Client: A cysteine sits among the helices of the site I want to bind, on kinesin light chain from Rotaria sp. Silwood2.

The target: MIKTDVLKYTDLNGALKDHEEALSIFEQSIPVGHQVVANCLTAMGSLYFINDRSDSALQCHLKALDLYRRTLSSDHINIADSFRNIRLNYWYMKNLTEALRFLNESLSIYRASCGPESEEMKLVEADIVKLNAEQKTVARIESVQDNFNEEQRSTTTLHFDTSSSFA

My starting minibinder, 63 residues long: PTKEEILSFFEELDRELRAAGYVFGDMSPEELEQVAEAFLRFLEEKGIERITKESFQSFLESL

The predicted pose of the binder on its target:
């Protein structure tokens, strides 16, 4: 399977390289359609988000990420930027698990590409600490304490849910 | 609509995104020209006269 997929892609590239006209067509198909669409999707996803359209923004950024991962090295900063933009959407949507996953992915790449002293690293590290604390608090309240302290902590749950309005 | 108007829209779009704190891949002037040409043809084919975020979104969705 893996060998077959590599041969398929390699044969297409090899054939186009051997033919000047065919090579030009391949470059039009791959660099323009793939890379340009990824860049445009990233810009559009960011526009959706600043217009409070987080679901649409997320879809655009996910599509852009997929295209970047197919065309760029796994440590490319555009991939980390995509992860960072995606985590904003998940965080806004209160999906802390996915937000944290994408932040950790971006951190790994920024560490390799920008170094530990970069502003990107500092911002991502601060957000990861905040998200970890939020996720830990939610998990503790909902799953662990409810399982064995129901009569003990229903007052806490009531205080949290009934004394605050839904956001 | 003209290609120059679309390129100006792209410049404003870039400034807006950067002002909001977003990061995204840079596009070369040639890539911007190619996207502007494709967007212009899309607008002409659809009979759309306004260059807006909505019409640009429709264009991107058509790719």
């Amino acid at each position: 399977m893996i060998k077959t997929d590599v041969l398929k892609y390699t044969d297409l590239n090899g054939a186009l390289k051997d033919h000047e006209e065919a090579l030009s067509i391949f470059e039009q198909s791959i660099p323009v359609g793939h890379q340009v669409v990824a860049n445009c999707l990233t810009a559009m996803g960011s526009l959706y988000f600043i217009n409070d359209r987080s679901d649409s923004a997320l879809q655009c950024h996910l599509k852009a990420l997929d295209l970047y991962r197919r065309t760029l090295s796994s440590d490319h900063i555009n991939i980390a930027d995509s992860f960072r933009n995606i985590r904003l959407n998940y965080w806004y949507m209160k999906n802390l698990t996915e937000a944290l996953r994408f932040l950790n992915e971006s951190l790994s790449i920024y560490r390799a590409s920008c170094g530990p002293e970069s502003e990107e690293m500092k911002l991502v590290e601060a957000d990861i600490v905040k998200l970890n604390a939020e996720q830990k608090t939610v998990a503790r309240i909902e799953s662990v304490q409810d399982n064995f302290n129901e009569e003990q902590r229903s007052t806490t749950t009531l205080h949290f849910d009934t004394s605050s309005s839904f956001a | 609509p003209t290609k120059e108007e679309i390129l100006s829209f792209f410049e404003e779009l870039d400034r807006e995104l950067r002002a909001a704190g977003y990061v995204f891949g840079d596009m070369s002037p040639e890539e911007l020209e190619q996207v502007a040409e494709a967007f212009l043809r899309f607008l002409e084919e659809k009979g759309i006269e306004r260059i807006t975020k909505e019409s640009f979104q429709s264009f991107l969705e058509s790719l």

Consultant: That cysteine is the target's C40. Nobody has made or assayed these binders, so every structure and outcome here is computed.

Client: Binder L60, in helix 3, rests against target C40 and M44. Does the L60Y mutant weaken or strengthen the association?

Consultant: It is predicted to weaken it. No reliable pose emerges for this mutant, so there are no contacts to explain why. The starting design remains the baseline.

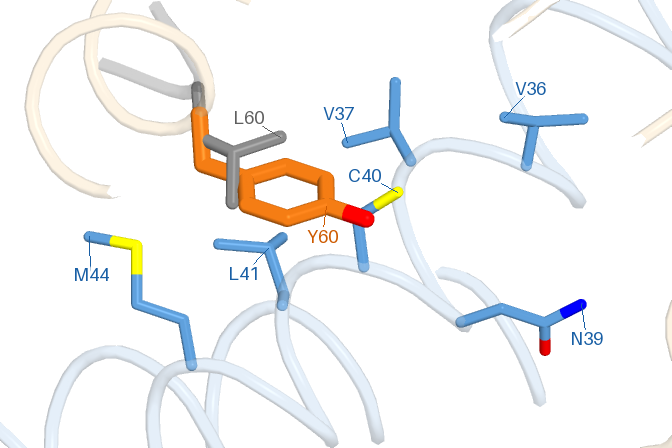
L60Y near target C40 and M44, with the old side chain gray, the new one orange and target residues blue. In every panel, a dashed line is a polar contact in that particular model; the description keeps to bonds found in a majority of the models.

Client: In the binder's loop, V23 touches target D81 and makes a backbone hydrogen bond to N85. Is V23L an upgrade or a downgrade?

Consultant: A large predicted upgrade. Leucine keeps both interactions and also reaches target R84, while binder F24 picks up target N39. The longer side chain probably lies against the hydrocarbon stretch of the arginine. V23L joins the baseline.

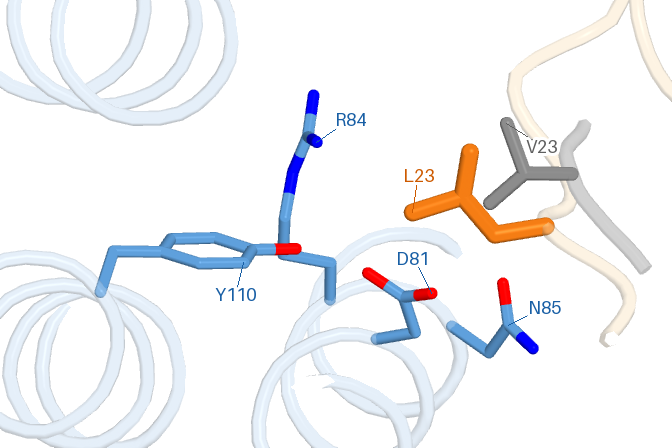
V23L beside target D81, R84, N85 and Y110.

Client: Next door, binder Y22 contacts target S46, H61, N85 and L88, and hydrogen-bonds to N89. Would binding be better or worse after Y22F?

Consultant: Much better, by prediction. The N89 bond goes, but the ring keeps its other partners and adds target F49. Plausibly the hydroxyl costs more to bury than its bond repays, and the ring settles more comfortably without it. The baseline is now Y22F/V23L.

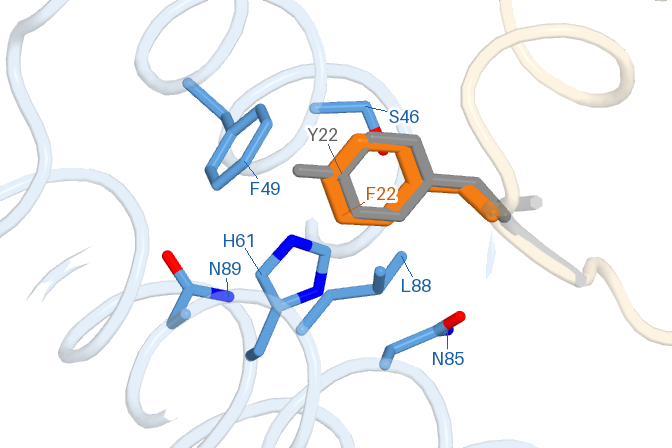
Y22F among target S46, F49, H61, N85, L88 and N89.

Client: Binder Q57, in helix 3, lies against target L47 and Y48. Does Q57L improve binding?

Consultant: Yes, it is expected to. Leucine retains those neighbors and adds target M44, and binder F56 now meets target L47. This patch is largely hydrophobic, so it likely suits a hydrocarbon better than an amide. The baseline becomes Y22F/V23L/Q57L.

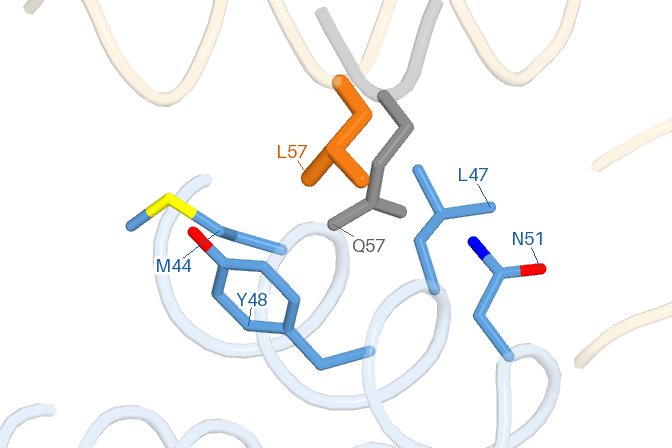
Q57L with target M44, L47, Y48 and N51.

Client: The backbone of binder G25, in the loop, hydrogen-bonds to target N39. Say what G25L does to the interaction.

Consultant: It greatly loosens the modelled interaction. Leucine touches target A43, but the N39 bond disappears and the binder shifts. Its F22 loses target H61 and N85, and its L23 loses R84. Glycine may permit a backbone shape that leucine cannot easily adopt. The change is dropped.

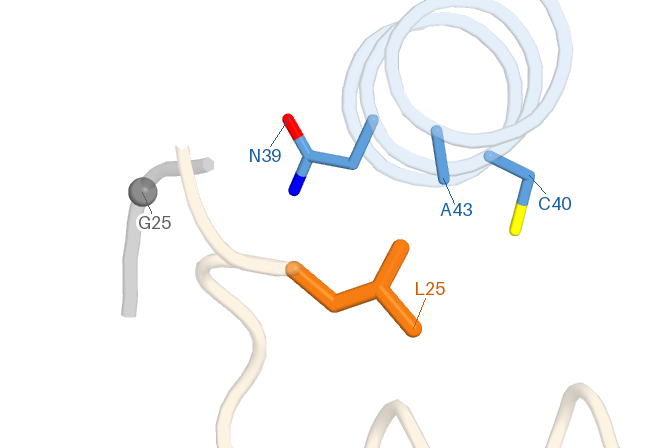
G25L near target N39, C40 and A43, with the old binder laid onto the new pose.

Client: Binder F22 sits among target S46, F49, H61, N85 and L88. Does F22L weaken or strengthen the association?

Consultant: It weakens it sharply in the prediction. Leucine holds S46, F49 and L88 but misses H61 and N85. Further along the loop, binder F24 loses target N39 and T42, and the backbone bond to N39 passes from binder G25 to D26. A broad, flat ring seems necessary to fill this spot and position the loop. F22 stays.

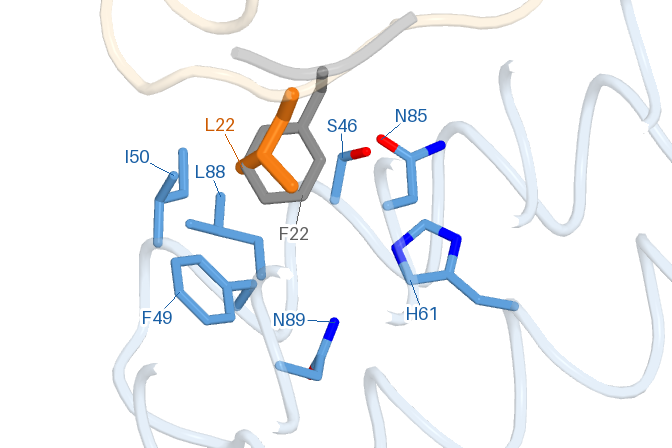
F22L among target S46, F49, H61, N85 and L88.

Client: In the current baseline, binder L60 touches target C40, A43 and M44. Is L60F an upgrade or a downgrade?

Consultant: A steep computed downgrade. The ring keeps C40 and M44 but not A43, and binder E61 comes away from target Y48. Phenylalanine probably has a poor shape for seating helix 3 here, so the baseline keeps leucine.

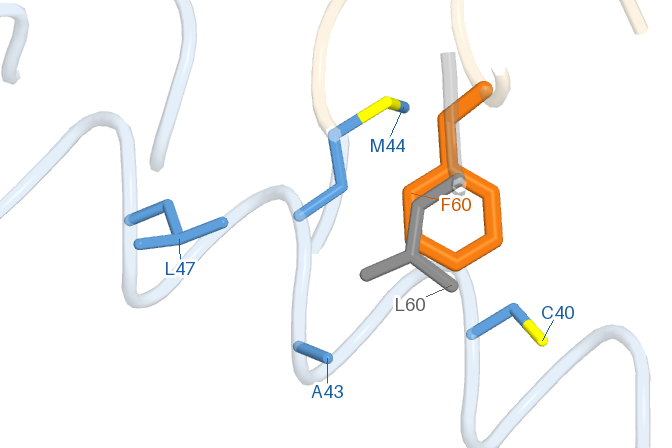
L60F with target C40, A43, M44 and L47.

Client: Binder L13, in helix 1, only grazes target L47. Would binding be better or worse after L13F?

Consultant: Far worse, the prediction suggests. Phenylalanine does engage target A43 and L47, but binder F24 and G25 both lose target N39, and binder F56 loses L47. The extra bulk appears to gain its own contacts at the expense of others. L13 is retained.

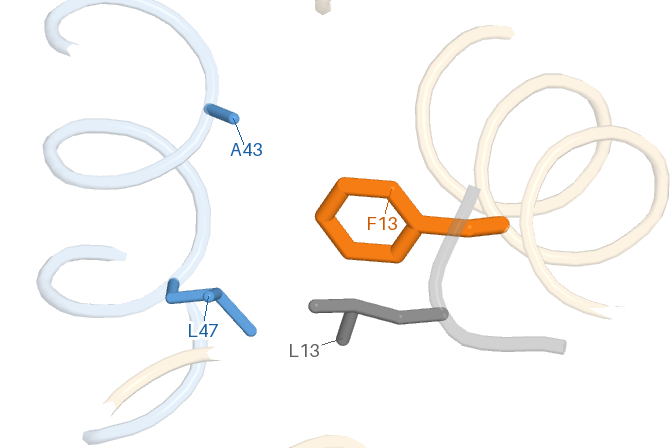
L13F beside target A43 and L47.

Client: Also in helix 1, binder A20 makes only faint contact with target L88. Does A20L improve binding?

Consultant: No, predicted binding is much worse. Leucine reaches target I50 and the pose slides. Binder L23 loses both target R84 and its backbone bond to N85, and binder F24 loses N39. The larger side chain may lever the loop out of place. The baseline is unchanged.

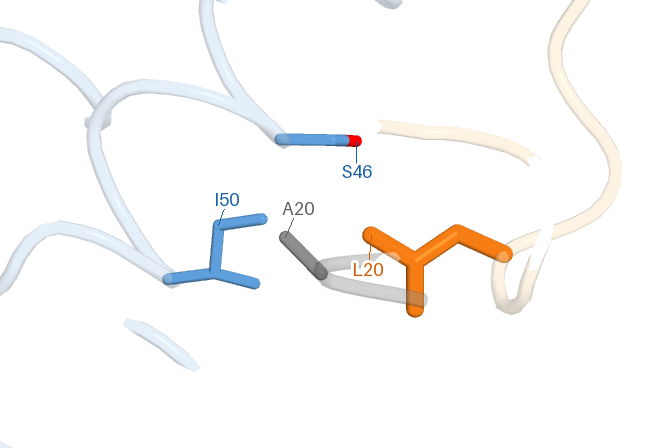
A20L near target S46 and I50, with the old binder laid onto the new pose.

Client: Serine is nearer in size to that alanine beside target L88. Say what A20S does to the interaction.

Consultant: It is predicted to loosen it severely. Serine also touches target I50, and the binder takes a different pose altogether. Bulk alone therefore cannot explain both mutants. My inference is that the position needs something small, nonpolar and comfortable in a helix, though the contacts don't establish that. Alanine stays.

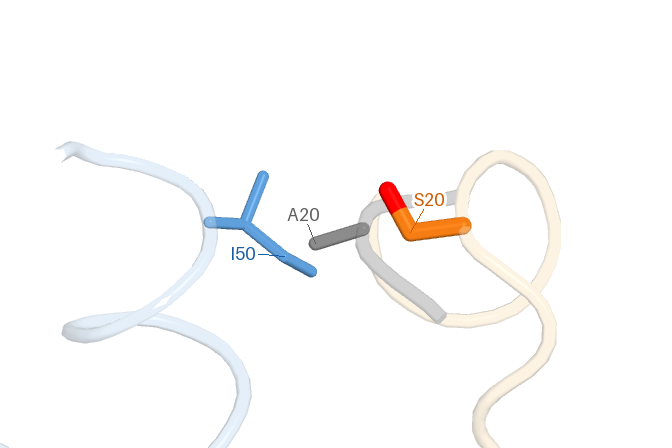
A20S by target I50, with the old binder laid onto the new pose.

Client: Back to binder L60, against target C40, A43 and M44. Does its isomer, in L60I, weaken or strengthen the association?

Consultant: It weakens the computed association greatly. Isoleucine keeps C40 and M44 and, like phenylalanine, loses A43. Gains elsewhere, such as binder V35 on target C40, don't compensate. Since the size is unchanged, the point where the side chain branches probably matters. The change is not kept.

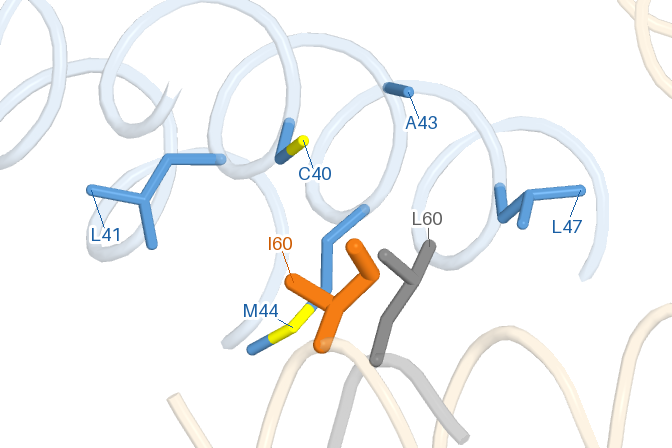
L60I with target C40, L41, A43, M44 and L47.

Client: The binder's C-terminal L63 just brushes target C40. Is L63W an upgrade or a downgrade?

Consultant: A major downgrade, as modelled. Tryptophan meets target V32 and V37 and makes a backbone hydrogen bond to the target's K63. But the pose shifts, separating binder F22 from target H61, and binder L23 from R84 and N85. Accommodating the big ring seemingly pulls the loop off its site, and the baseline stands.

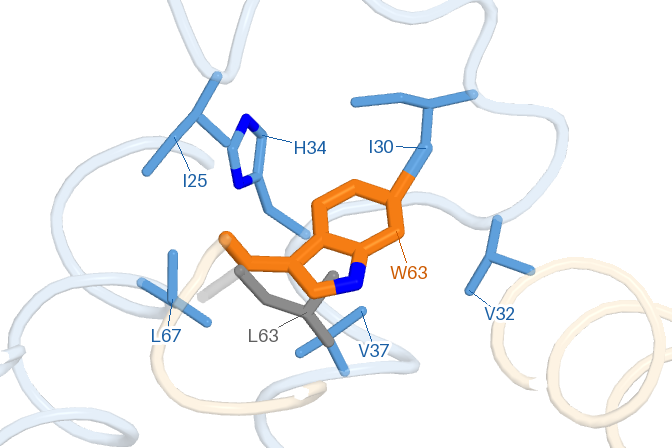
L63W near target I30, V32, H34 and V37, with the old binder laid onto the new pose.

Client: What about tryptophan where binder L60 meets target C40, A43 and M44? Does L60W improve binding?

Consultant: No, it is expected to make binding far worse. The ring keeps C40 and M44 and extends to target F26, and binder Q34 and F59 gain target V32 and I30, respectively. Yet A43 is lost again, and binder F24 leaves target N39. Leucine's close fit apparently counts for more than a wider reach, so it stays.

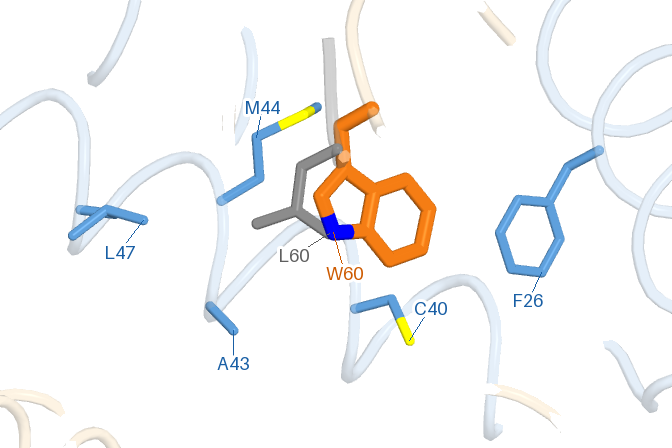
L60W among target F26, C40, A43, M44 and L47.

Client: Given that binder L63 only skims target C40, would binding be better or worse after L63M?

Consultant: Neither; it is predicted to be similar. Methionine makes fuller contact with C40 and binder E31 gains target V32, while binder F56 loses target L47. These small differences may cancel. The baseline keeps L63.

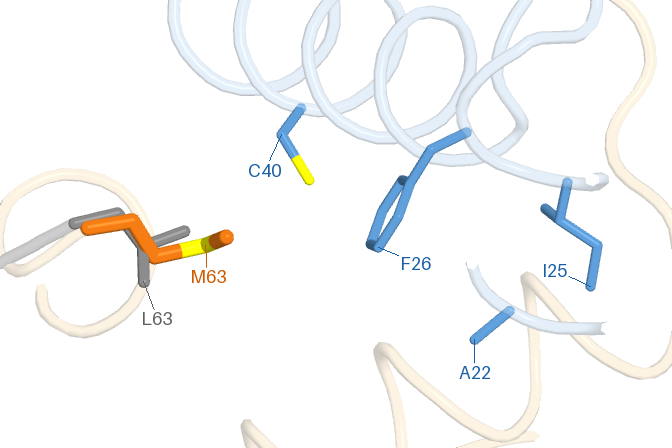
L63M near target A22, I25, F26 and C40.

Client: In the loop, binder F24 lies across target N39, T42 and A43. Say what F24H does to the interaction.

Consultant: It loosens the predicted interaction a great deal. Histidine keeps T42 and A43 but loses N39, and binder G25 loses its backbone bond to that same asparagine. The smaller, more polar ring probably covers this patch less well and gives the adjacent backbone less support. F24 remains.

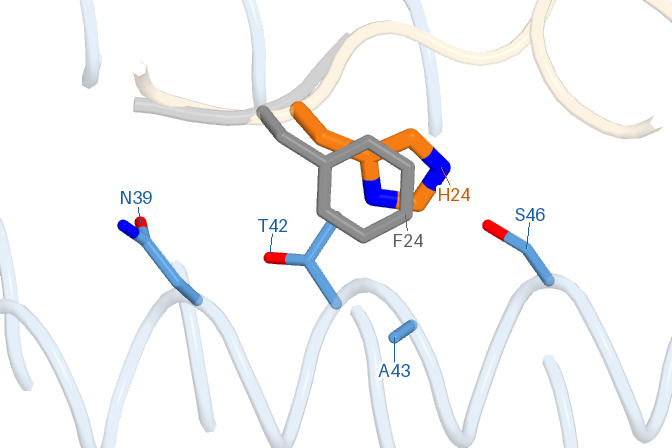
F24H with target N39, T42, A43 and S46.

Client: Suppose phenylalanine replaces binder L63, at the fringe of target C40. Does L63F weaken or strengthen the association?

Consultant: It does neither in the prediction. The ring finds target I30, with no other contacts gained or lost elsewhere. A contact at the end of the chain may be too peripheral to matter. The change is not carried forward.

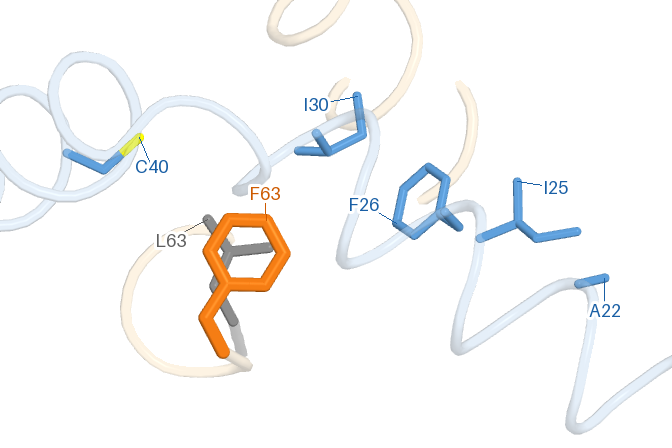
L63F near target I25, F26, I30 and C40.

Client: Returning to binder F22, surrounded by target S46, F49, H61, N85 and L88: is F22Q an upgrade or a downgrade?

Consultant: A large predicted downgrade. Glutamine hydrogen-bonds to S46, but the ring's packing is gone and the binder docks differently. Although several neighbors are polar, this spot seems to reward a nonpolar aromatic surface over a hydrogen bond, which also fits the tyrosine and leucine results. The baseline holds.

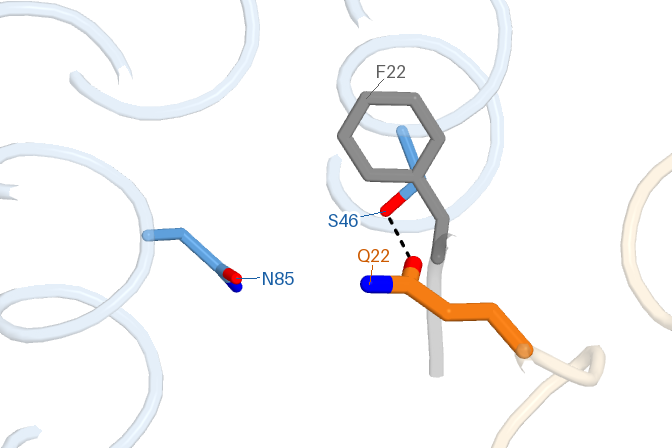
F22Q near target S46 and N85, with the old binder laid onto the new pose.

Client: Binder F59, in helix 3, has no consistent contact with the target. Does F59L improve binding?

Consultant: No, it is computed to be roughly neutral. Leucine makes no lasting contact either, which probably explains the indifference. Binder F56 loses target L47 without evident cost. F59 stays.

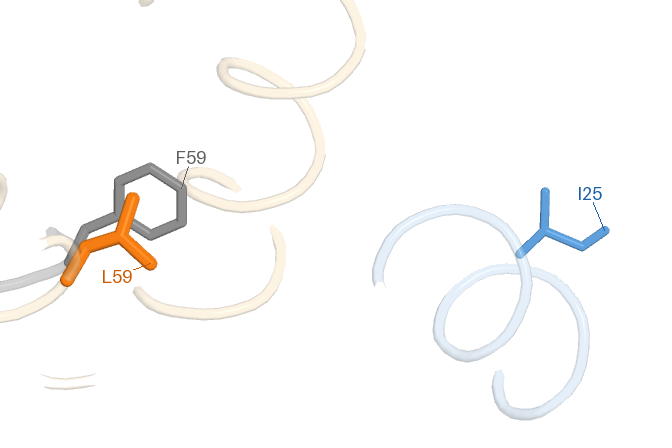
F59L with target I25.

Client: Which design comes out best overall?

Consultant: Y22F/V23L/Q57L, which is predicted to bind far better than the start and has a confidently modelled interface.

Its sequence: PTKEEILSFFEELDRELRAAGFLFGDMSPEELEQVAEAFLRFLEEKGIERITKESFLSFLESL

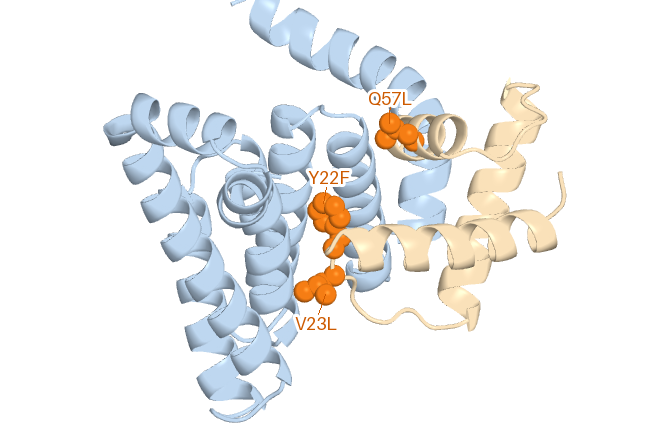
The whole complex, with the target pale blue, the binder pale orange and the Y22F/V23L/Q57L side chains as orange spheres.

Client: So what does this target want from a binder?

Consultant: The predictions favor two main gripping regions. One is the binder's loop. It does best with phenylalanine at 22, against target S46, F49, H61, N85 and L88; leucine at 23, reaching D81 and R84; phenylalanine at 24, over N39, T42 and A43; and glycine at 25. The backbone supplies its hydrogen bonds, from binder L23 to target N85 and from binder G25 to target N39.

The other is helix 3, where the predictions favor leucine at 57, on target M44, L47 and Y48, and leucine at 60, on C40, A43 and M44. Binder E61 adds a modelled hydrogen bond to target Y48, though no mutant isolates its worth.

They argue against aromatic rings or isoleucine at binder position 60, a polar or nonaromatic residue at 22, histidine at 24, and replacing the small A20 or G25. Phenylalanine at 13 and tryptophan at 63 also fare badly, while milder changes at 59 and 63 make little difference. On this surface, an added hydrophobic contact appears to help only when the loop and helix 3 keep their existing fit.